# Mutating a nanobody against a winged helix-turn-helix protein

The target was a winged helix-turn-helix domain-containing protein from an Actinomycetes bacterium.

Target sequence: MDGQSAELTPTEFKLLYTLAQQPGRVATRDELLQKIWGRRETHRDRTVDVFVGRLRDKIDRRASKHTFVQTRYGVGYKLEAVPK

Starting nanobody, numbered sequentially like the target: QVQLVESGGGLVQPGGSLRLSCAASGFTGDFDLTNWYRQVPGQGLEWVTSINSGGNPSYADSVKGRFTVSRDNPKSTVSLQMNSLKPEDTGVYYCMALYDGDYFSLHWGQGTQVTVSS

The predicted pose of the binder on its target:
């Protein structure tokens, strides 16, 4: 925000794109895993959580006023701007 | 240098109209998904509308029927037509765009002020 930019890896971009298509809607871990990695969530699959962390490092940690990647605990993730 | 610049904000009476633009410069290709957000005084940043590279829009319920987003790919510009403006539409409007070209990136503009007041 405020004229900022962030360069993303292909996977991080795909993750952000998927969340940004329906801002405010919670995407489940299984939906994200299927859409981005082409598989269903199985036992203790942390792939989505790891890449959400990487995405947050690039866009939320660097943002001065807002975070964008929000957790809905037990469900998944959404793109929603909230004040820091 | 890649930049997004918003323009077209201003002061308008309730019921009036404004047209915002988000122009991209320094890119060799087009933006894919472009979102508009607004910062309402005393509140957080609110999603307003999106348009993808194919020109397919989506809208927040609060603006549906009043706002129309469009894109002009040859000019690398996304426009937001705002009709029937209300005082609650007051805020700073930001465009955010996802670039998918020779690299992948997220860009924000600097913002343009919209004030709806008597």
């Amino acid at each position: 925000m405020d004229g900022q930019s962030a360069e993303l890896t292909p996977t991080e971009f795909k993750l952000l794109y998927t969340l940004a298509q329906q801002p405010g809607r919670v995407a489940t871990r299984d939906e994200l895993l299927q859409k981005i990695w082409g598989r269903r969530e199985t036992h203790r699959d942390r792939t989505v959580d790891v890449f959400v962390g990487r995405l947050r490092d690039k866009i939320d940690r660097r943002a001065s006023k807002h975070t964008f990647v929000q957790t809905r605990y037990g469900v998944g993730y959404k793109l929603e701007a909230v004040p820091k | 240098q890649v930049q997004l610049v918003e323009s077209g904000g201003g002061l308008v009476q309730p019921g009036g109209s404004l047209r915002l633009s988000c122009a991209a410069s320094g890119f060799t290709g087009d933006f894919d998904l472009t979102n508009w957000y607004r910062q309402v005084p005393g509140q957080g940043l609110e999603w307003v509308t999106s348009i993808n590279s194919g020109g397919n829009p989506s809208y927040a319920d609060s603006v549906k029927g009043r706002f129309t987003v469009s894109r002009d790919n040859p000019k690398s510009t996304v426009s937001l037509q705002m009709n029937s403006l209300k005082p609650e539409d007051t805020g700073v409007y930001y465009c955010m765009a996802l670039y998918d070209g020779d690299y992948f990136s997220l860009h924000w503009g600097q913002g343009t002020q919209v004030t709806v007041s008597s």

All structures and binding changes described here were computed by a model that scores predicted interfaces; none was measured.

## CDR1 and CDR3 against the target helix

The first mutant combined Asn35Phe in CDR1 with Leu98Asn in CDR3 and was predicted to bind far more weakly than the starting nanobody, which remained the working design. Leu98 had rested on target helix residues Phe13, Leu16 and Tyr17. The nanobody now docked differently, with Asn98 hydrogen-bonding to target His66 and Phe35 against target Leu8, Leu16 and Ile59. A polar amide probably suited the original hydrophobic patch poorly, although either mutation could have caused the shift.

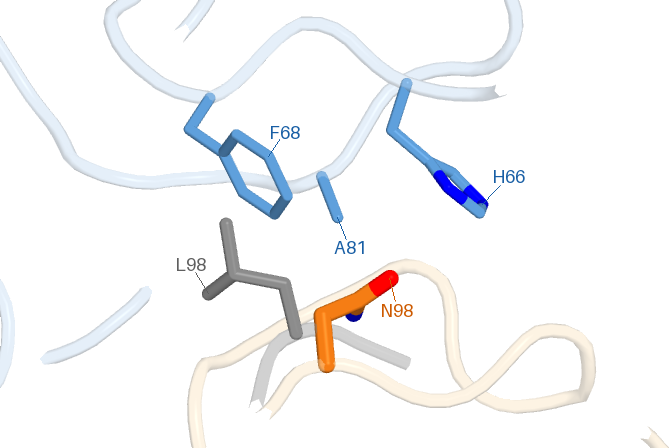
Leu98Asn, with the old binder laid onto the new pose, the old side chain gray, the new one orange, and target His66, Phe68 and Ala81 blue. The close-ups each come from a single predicted structure, whose polar contacts are dashed; the discussion ignores those that don't recur across predictions.

Together, Asp30Ile, Tyr99Asn and Phe104Tyr lowered predicted affinity. Position 30 made no lasting contact, position 99 only grazed target Phe13, and Tyr104 kept the contacts of phenylalanine with target Leu8, Pro10 and Phe13. The cost may have been indirect, since hydrogen bonds from binder Asp32 to target Tyr17 and from the binder's Trp108 backbone to target Gln4 disappeared.

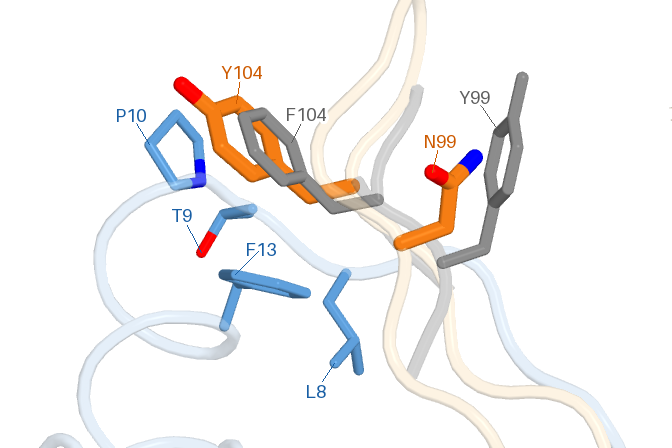
Phe104Tyr and Tyr99Asn beside target Leu8, Thr9, Pro10 and Phe13.

The combination of Leu33Gln, Asp100Ile, Phe104Ala and Ser105Trp was predicted to be severely damaging. In an altered pose, position 33 left target Tyr17, Ala20 and Gln21 for Glu7, Leu8 and Phe13, while position 104 lost its backbone bond to target Leu8. Removing two hydrophobic anchors plausibly undermined the original arrangement.

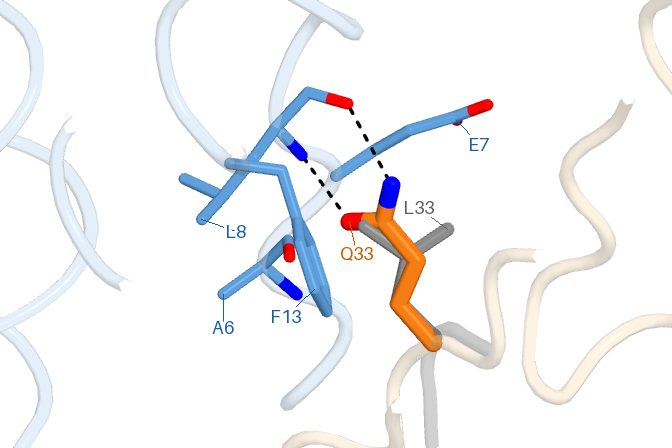
Leu33Gln near target Glu7, Leu8 and Phe13, with the old binder overlaid on the new pose.

With Leu33Ile and Phe104Leu, the nanobody was expected to be a weaker binder. Ile33 retained its partners, but Leu104 no longer packed against target Leu8, although their backbone bond survived. The bond from binder Asp32 to target Tyr17 also vanished. Leucine may have filled the space at 104 less well than a flat ring.

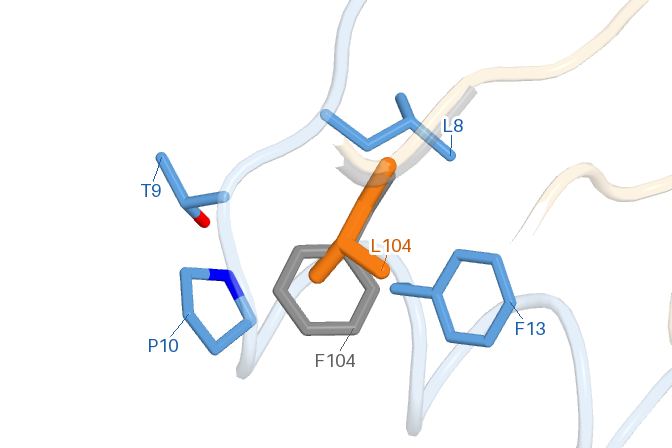
Phe104Leu with target Leu8, Pro10 and Phe13.

A mutant carrying Asp32Met, Asn35Met, Tyr99Val and Ser105Phe was far inferior by the score. Methionine could not reproduce the hydrogen bonding of Asp32 with target Tyr17, but the complex could not be modelled reliably, so the cause remained unclear.

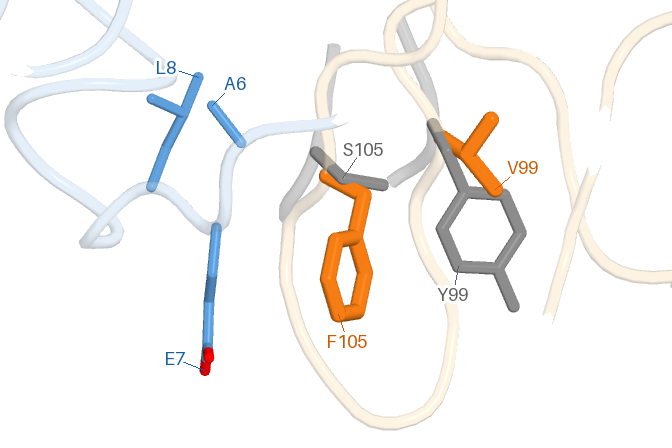
Ser105Phe and Tyr99Val with target Ala6, Glu7 and Leu8.

Pairing Asp32Ala with Ser105Ala was predicted to be advantageous, and this became the working design. Ala32 gave up the hydrogen bond to target Tyr17 but nestled against both that ring and target Phe13. A methyl group may have suited this aromatic surface better than a charge. Ala105, like serine, only skimmed the target, and its share of the gain could not be separated.

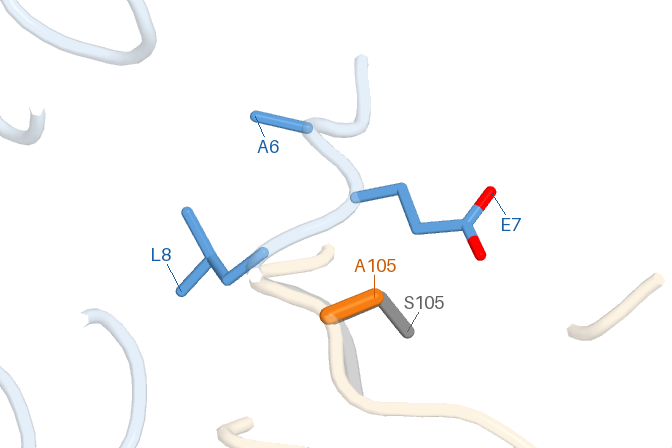
Ser105Ala alongside target Ala6, Glu7 and Leu8.

Predicted affinity fell sharply when Asn35Val, Tyr99Met and Tyr103Phe were added. The binding pose changed, bringing Val35 onto target Phe13 and taking position 103 away from target Glu7. Every hydrophobic replacement of Asn35 had accompanied a lost pose, suggesting a role for its amide, although none was tested alone.

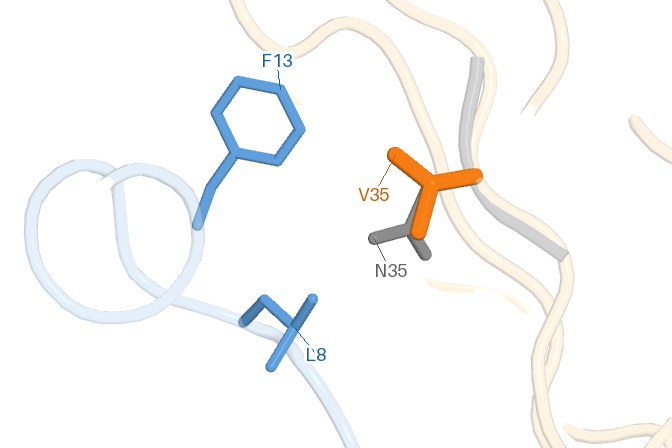
Asn35Val near target Leu8 and Phe13, with the old binder overlaid on the new pose.

## CDR3 and the hydrophobic surface around target Leu16

The Tyr103Arg, Phe104Tyr and Leu106Ala mutant was expected to be a much weaker binder. Arg103 still lay against target Glu7, and Tyr104 stayed in place. Ala106 kept its backbone bond to target Ala6 but could not reach target Leu16 and Ile59, probably leaving a hydrophobic gap.

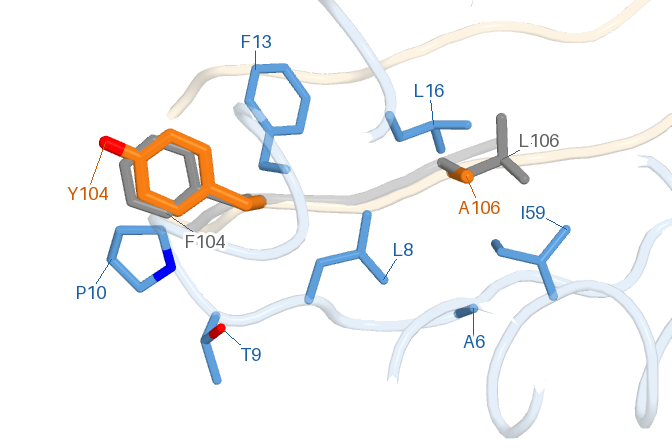
Phe104Tyr and Leu106Ala with target Ala6, Leu8, Phe13, Leu16 and Ile59.

Introducing Ser50Gly, Leu98Ala, Asp100Asn and Phe104Tyr gave much lower predicted affinity. No dependable docking arrangement emerged. Shortening Leu98, which had covered target Phe13, Leu16 and Tyr17, was a plausible but unproven cause.

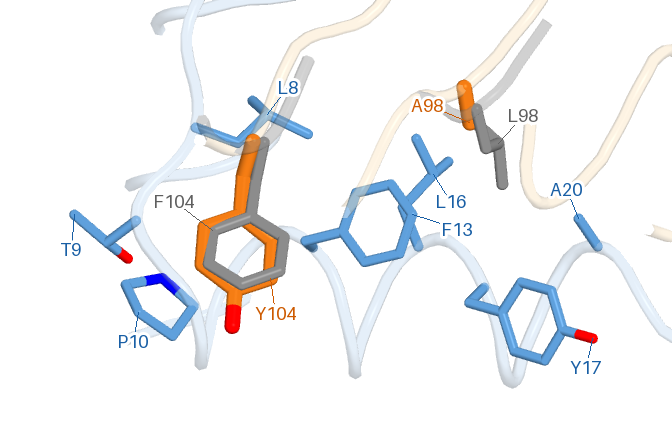
Phe104Tyr and Leu98Ala with target Pro10, Phe13, Leu16 and Tyr17.

## CDR2 and the end of the target helix

Ser58Arg, Tyr99Gln and Asp102Gly produced a mutant predicted to bind more tightly, and all three were carried forward. Ser58 in CDR2 had made no persistent contact, whereas the longer arginine donated a hydrogen bond to the backbone of target Gln21 and leaned on target Gln22. Binder His107 also gained a hydrogen bond to target Ser5. Contacts at 99 and 102 were unchanged, making Arg58 the likeliest contributor.

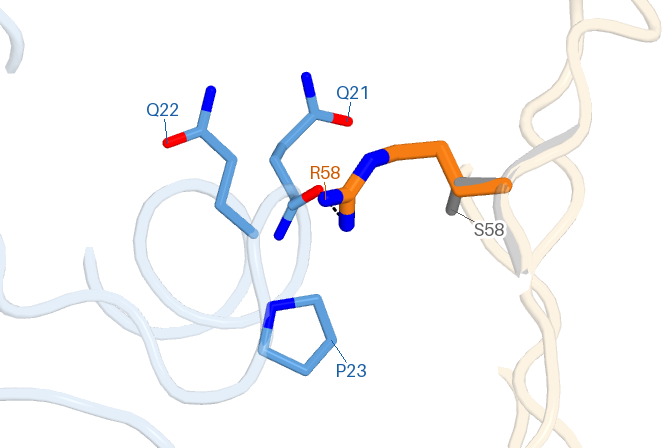
Ser58Arg beside target Gln21, Gln22 and Pro23.

## CDR3 along the target strand, and the neighbouring loops

Gly55Asp, Tyr103Thr and Leu106Met were predicted to be tolerated, with no clear gain, and were not adopted. Position 55 stayed out of contact, and Thr103 only brushed target Glu7, where tyrosine had packed. Flexible, nonpolar Met106 reached target Leu16 and Ile59 as leucine had.

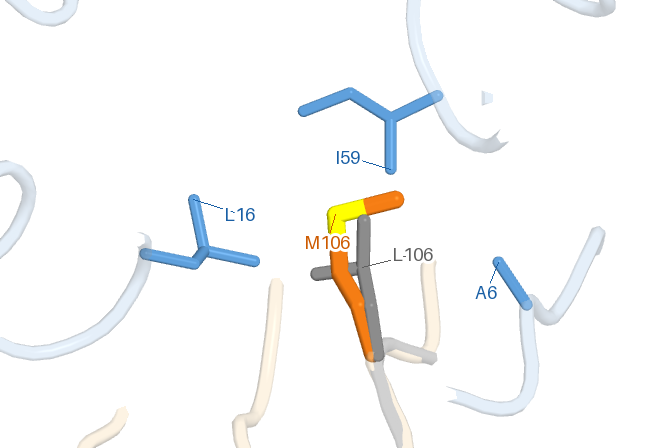
Leu106Met with target Ala6, Leu16 and Ile59.

The mutant bearing Ala32Leu, Arg58Asn, Gln99Ser and Leu106Val was inferior by the score. Asn58 lost the bond to target Gln21, and Leu32 touched target Phe13 instead of Tyr17. Val106 met target Ala6, Leu8 and Leu16 but no longer Ile59. Reduced reach at 58 and 106 could explain the decline.

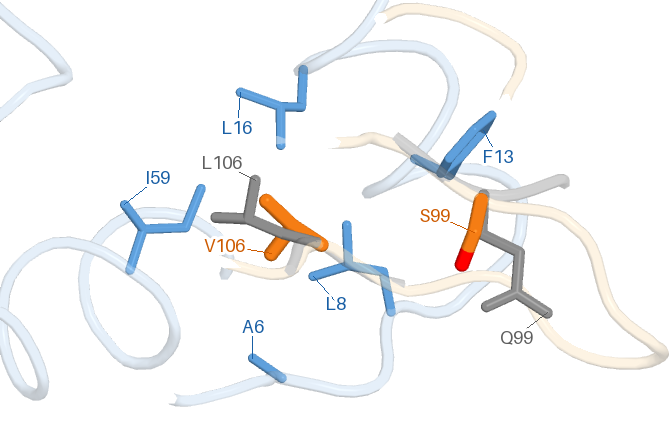
Leu106Val and Gln99Ser with target Ala6, Leu8, Phe13, Leu16 and Ile59.

Combining Gly55Asp, Gln99Ser and Ala105Ser was predicted to be highly damaging. The contacts were essentially unchanged and did not explain this. Because Asp55 had been tolerated in another combination, suspicion fell on the two serines.

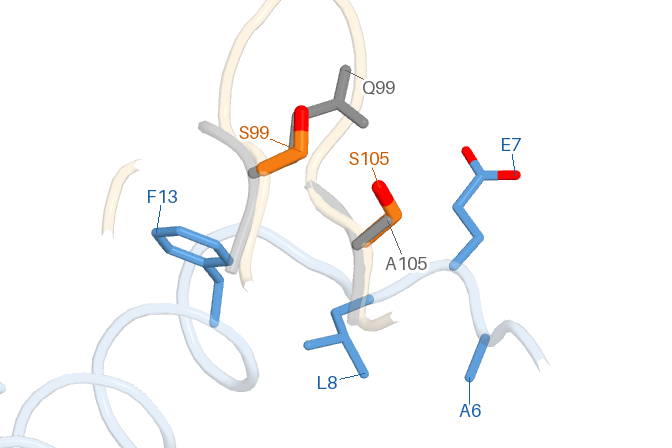
Ala105Ser and Gln99Ser near target Ala6, Glu7, Leu8 and Phe13.

Tyr103Thr and Leu106Met on their own left predicted affinity about level, so the working design stood. Methionine again preserved the packing against target Leu16 and Ile59, while threonine made only glancing contact with target Glu7. A ring at 103 thus appeared dispensable.

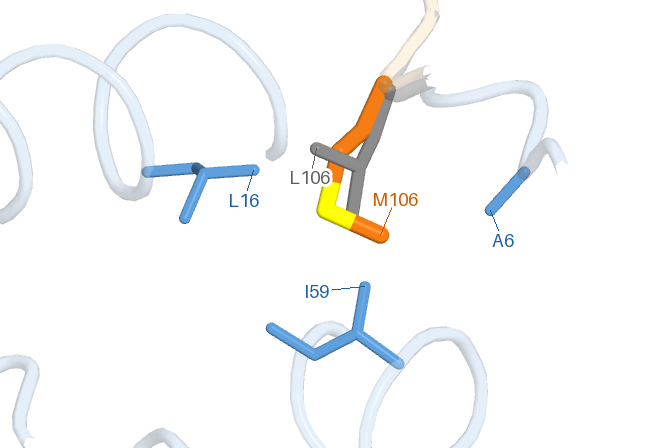
Leu106Met beside target Ala6, Leu16 and Ile59.

A nanobody with Leu98Phe, Tyr103Trp and Leu106Val was predicted to bind far more weakly. Phe98 added contact with target Ala20 and Trp103 stayed on target Glu7, but Val106 again missed target Ile59. Binder Ala32 and Arg58 also lost their packing against target Tyr17 and Gln22, respectively. Extra bulk at 98 may have crowded the helix while valine underfilled its site.

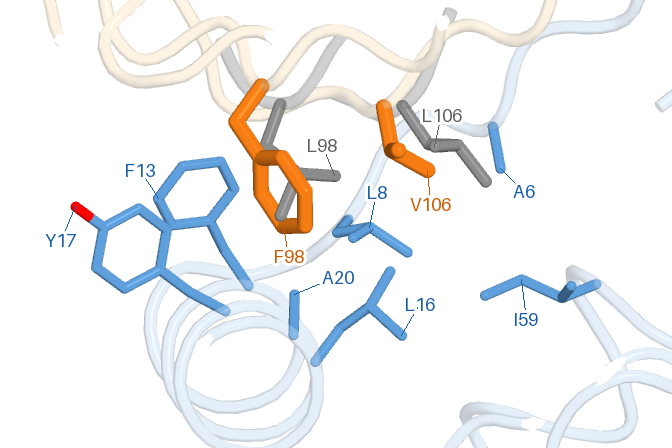
Leu106Val and Leu98Phe with target Phe13, Leu16, Tyr17, Ala20 and Ile59.

For Phe104Tyr with Leu106Ala, predicted affinity was lower. Tyr104 added contact with target Thr9, but Ala106 again lost target Leu16 and Ile59, and binder Arg58 released target Gln21 and Gln22. Both mutated positions kept their backbone bonds, which apparently could not compensate for the lost contacts.

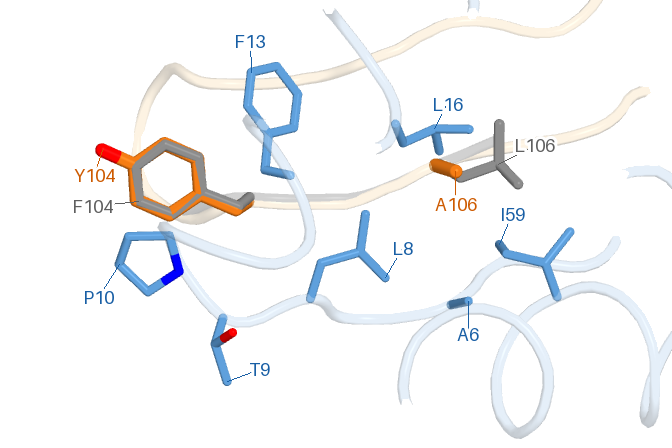
Phe104Tyr and Leu106Ala with target Ala6, Leu8, Thr9, Leu16 and Ile59.

Ser50Gly, Pro57Thr, Tyr103Thr and Leu106Met yielded a mutant expected to be a stronger binder, which became the working design. Thr103 now hydrogen-bonded to target Glu7, and Met106 kept leucine's contacts. Binder Asn35 gained a bond to the backbone of target Ala20, while binder Phe104 and Gln110 picked up target Thr9 and Asp2. Neither Gly50 nor Thr57 steadily touched the target. Since the CDR3 pair alone had been neutral, one or both CDR2 mutations probably adjusted the fit indirectly.

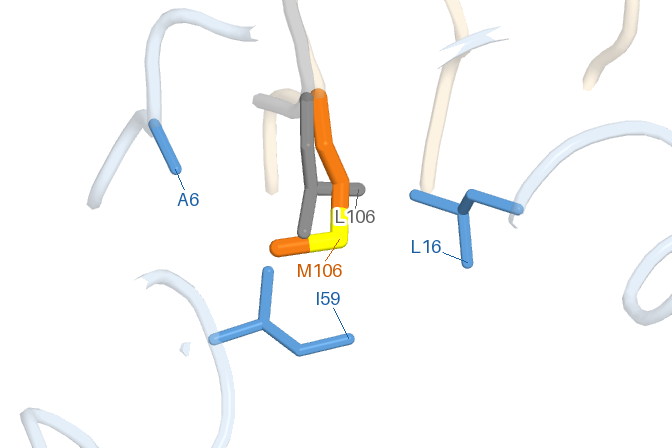
Leu106Met near target Ala6, Leu16 and Ile59.

## The whole interface

The best design carried Asp32Ala, Ser50Gly, Pro57Thr, Ser58Arg, Tyr99Gln, Asp102Gly, Tyr103Thr, Ser105Ala and Leu106Met. It was far superior to the starting nanobody by the score, and its interface was modelled with confidence.

Final sequence: QVQLVESGGGLVQPGGSLRLSCAASGFTGDFALTNWYRQVPGQGLEWVTGINSGGNTRYADSVKGRFTVSRDNPKSTVSLQMNSLKPEDTGVYYCMALQDGGTFAMHWGQGTQVTVSS

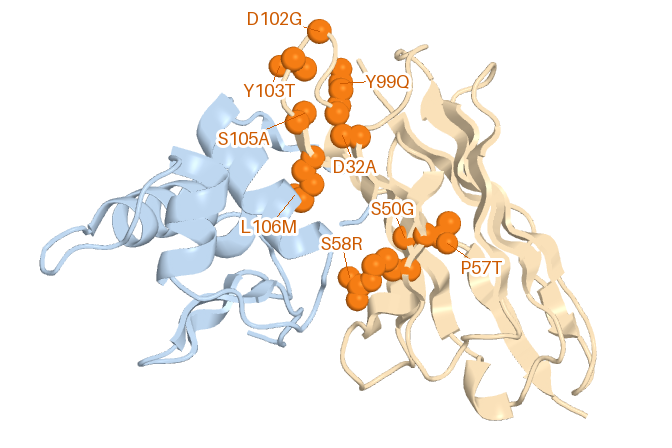
The final complex, with the target pale blue, the binder pale orange and side chains differing from the start as orange spheres.

The predictions favored a binder whose backbone at 104, 106, 108 and 109 paired with target Leu8, Ala6, Gln4 and Gly3. Around this pairing, they favored well-sized hydrophobic side chains: leucines at 33 and 98 against the target helix, phenylalanine at 104, and leucine or methionine at 106 to reach target Ile59. Framework residues Leu45, Trp47, Tyr94 and Trp108 supplied further packing but were never varied.

At the margins, the favored design had alanines at 32 and 105, with Asn35, Arg58 and Thr103 supplying hydrogen bonds. The combinations to avoid included those that shortened 106, made 35 hydrophobic, or replaced Leu98 or Phe104. Because the mutations always came in groups, these preferences for individual positions remained inferences.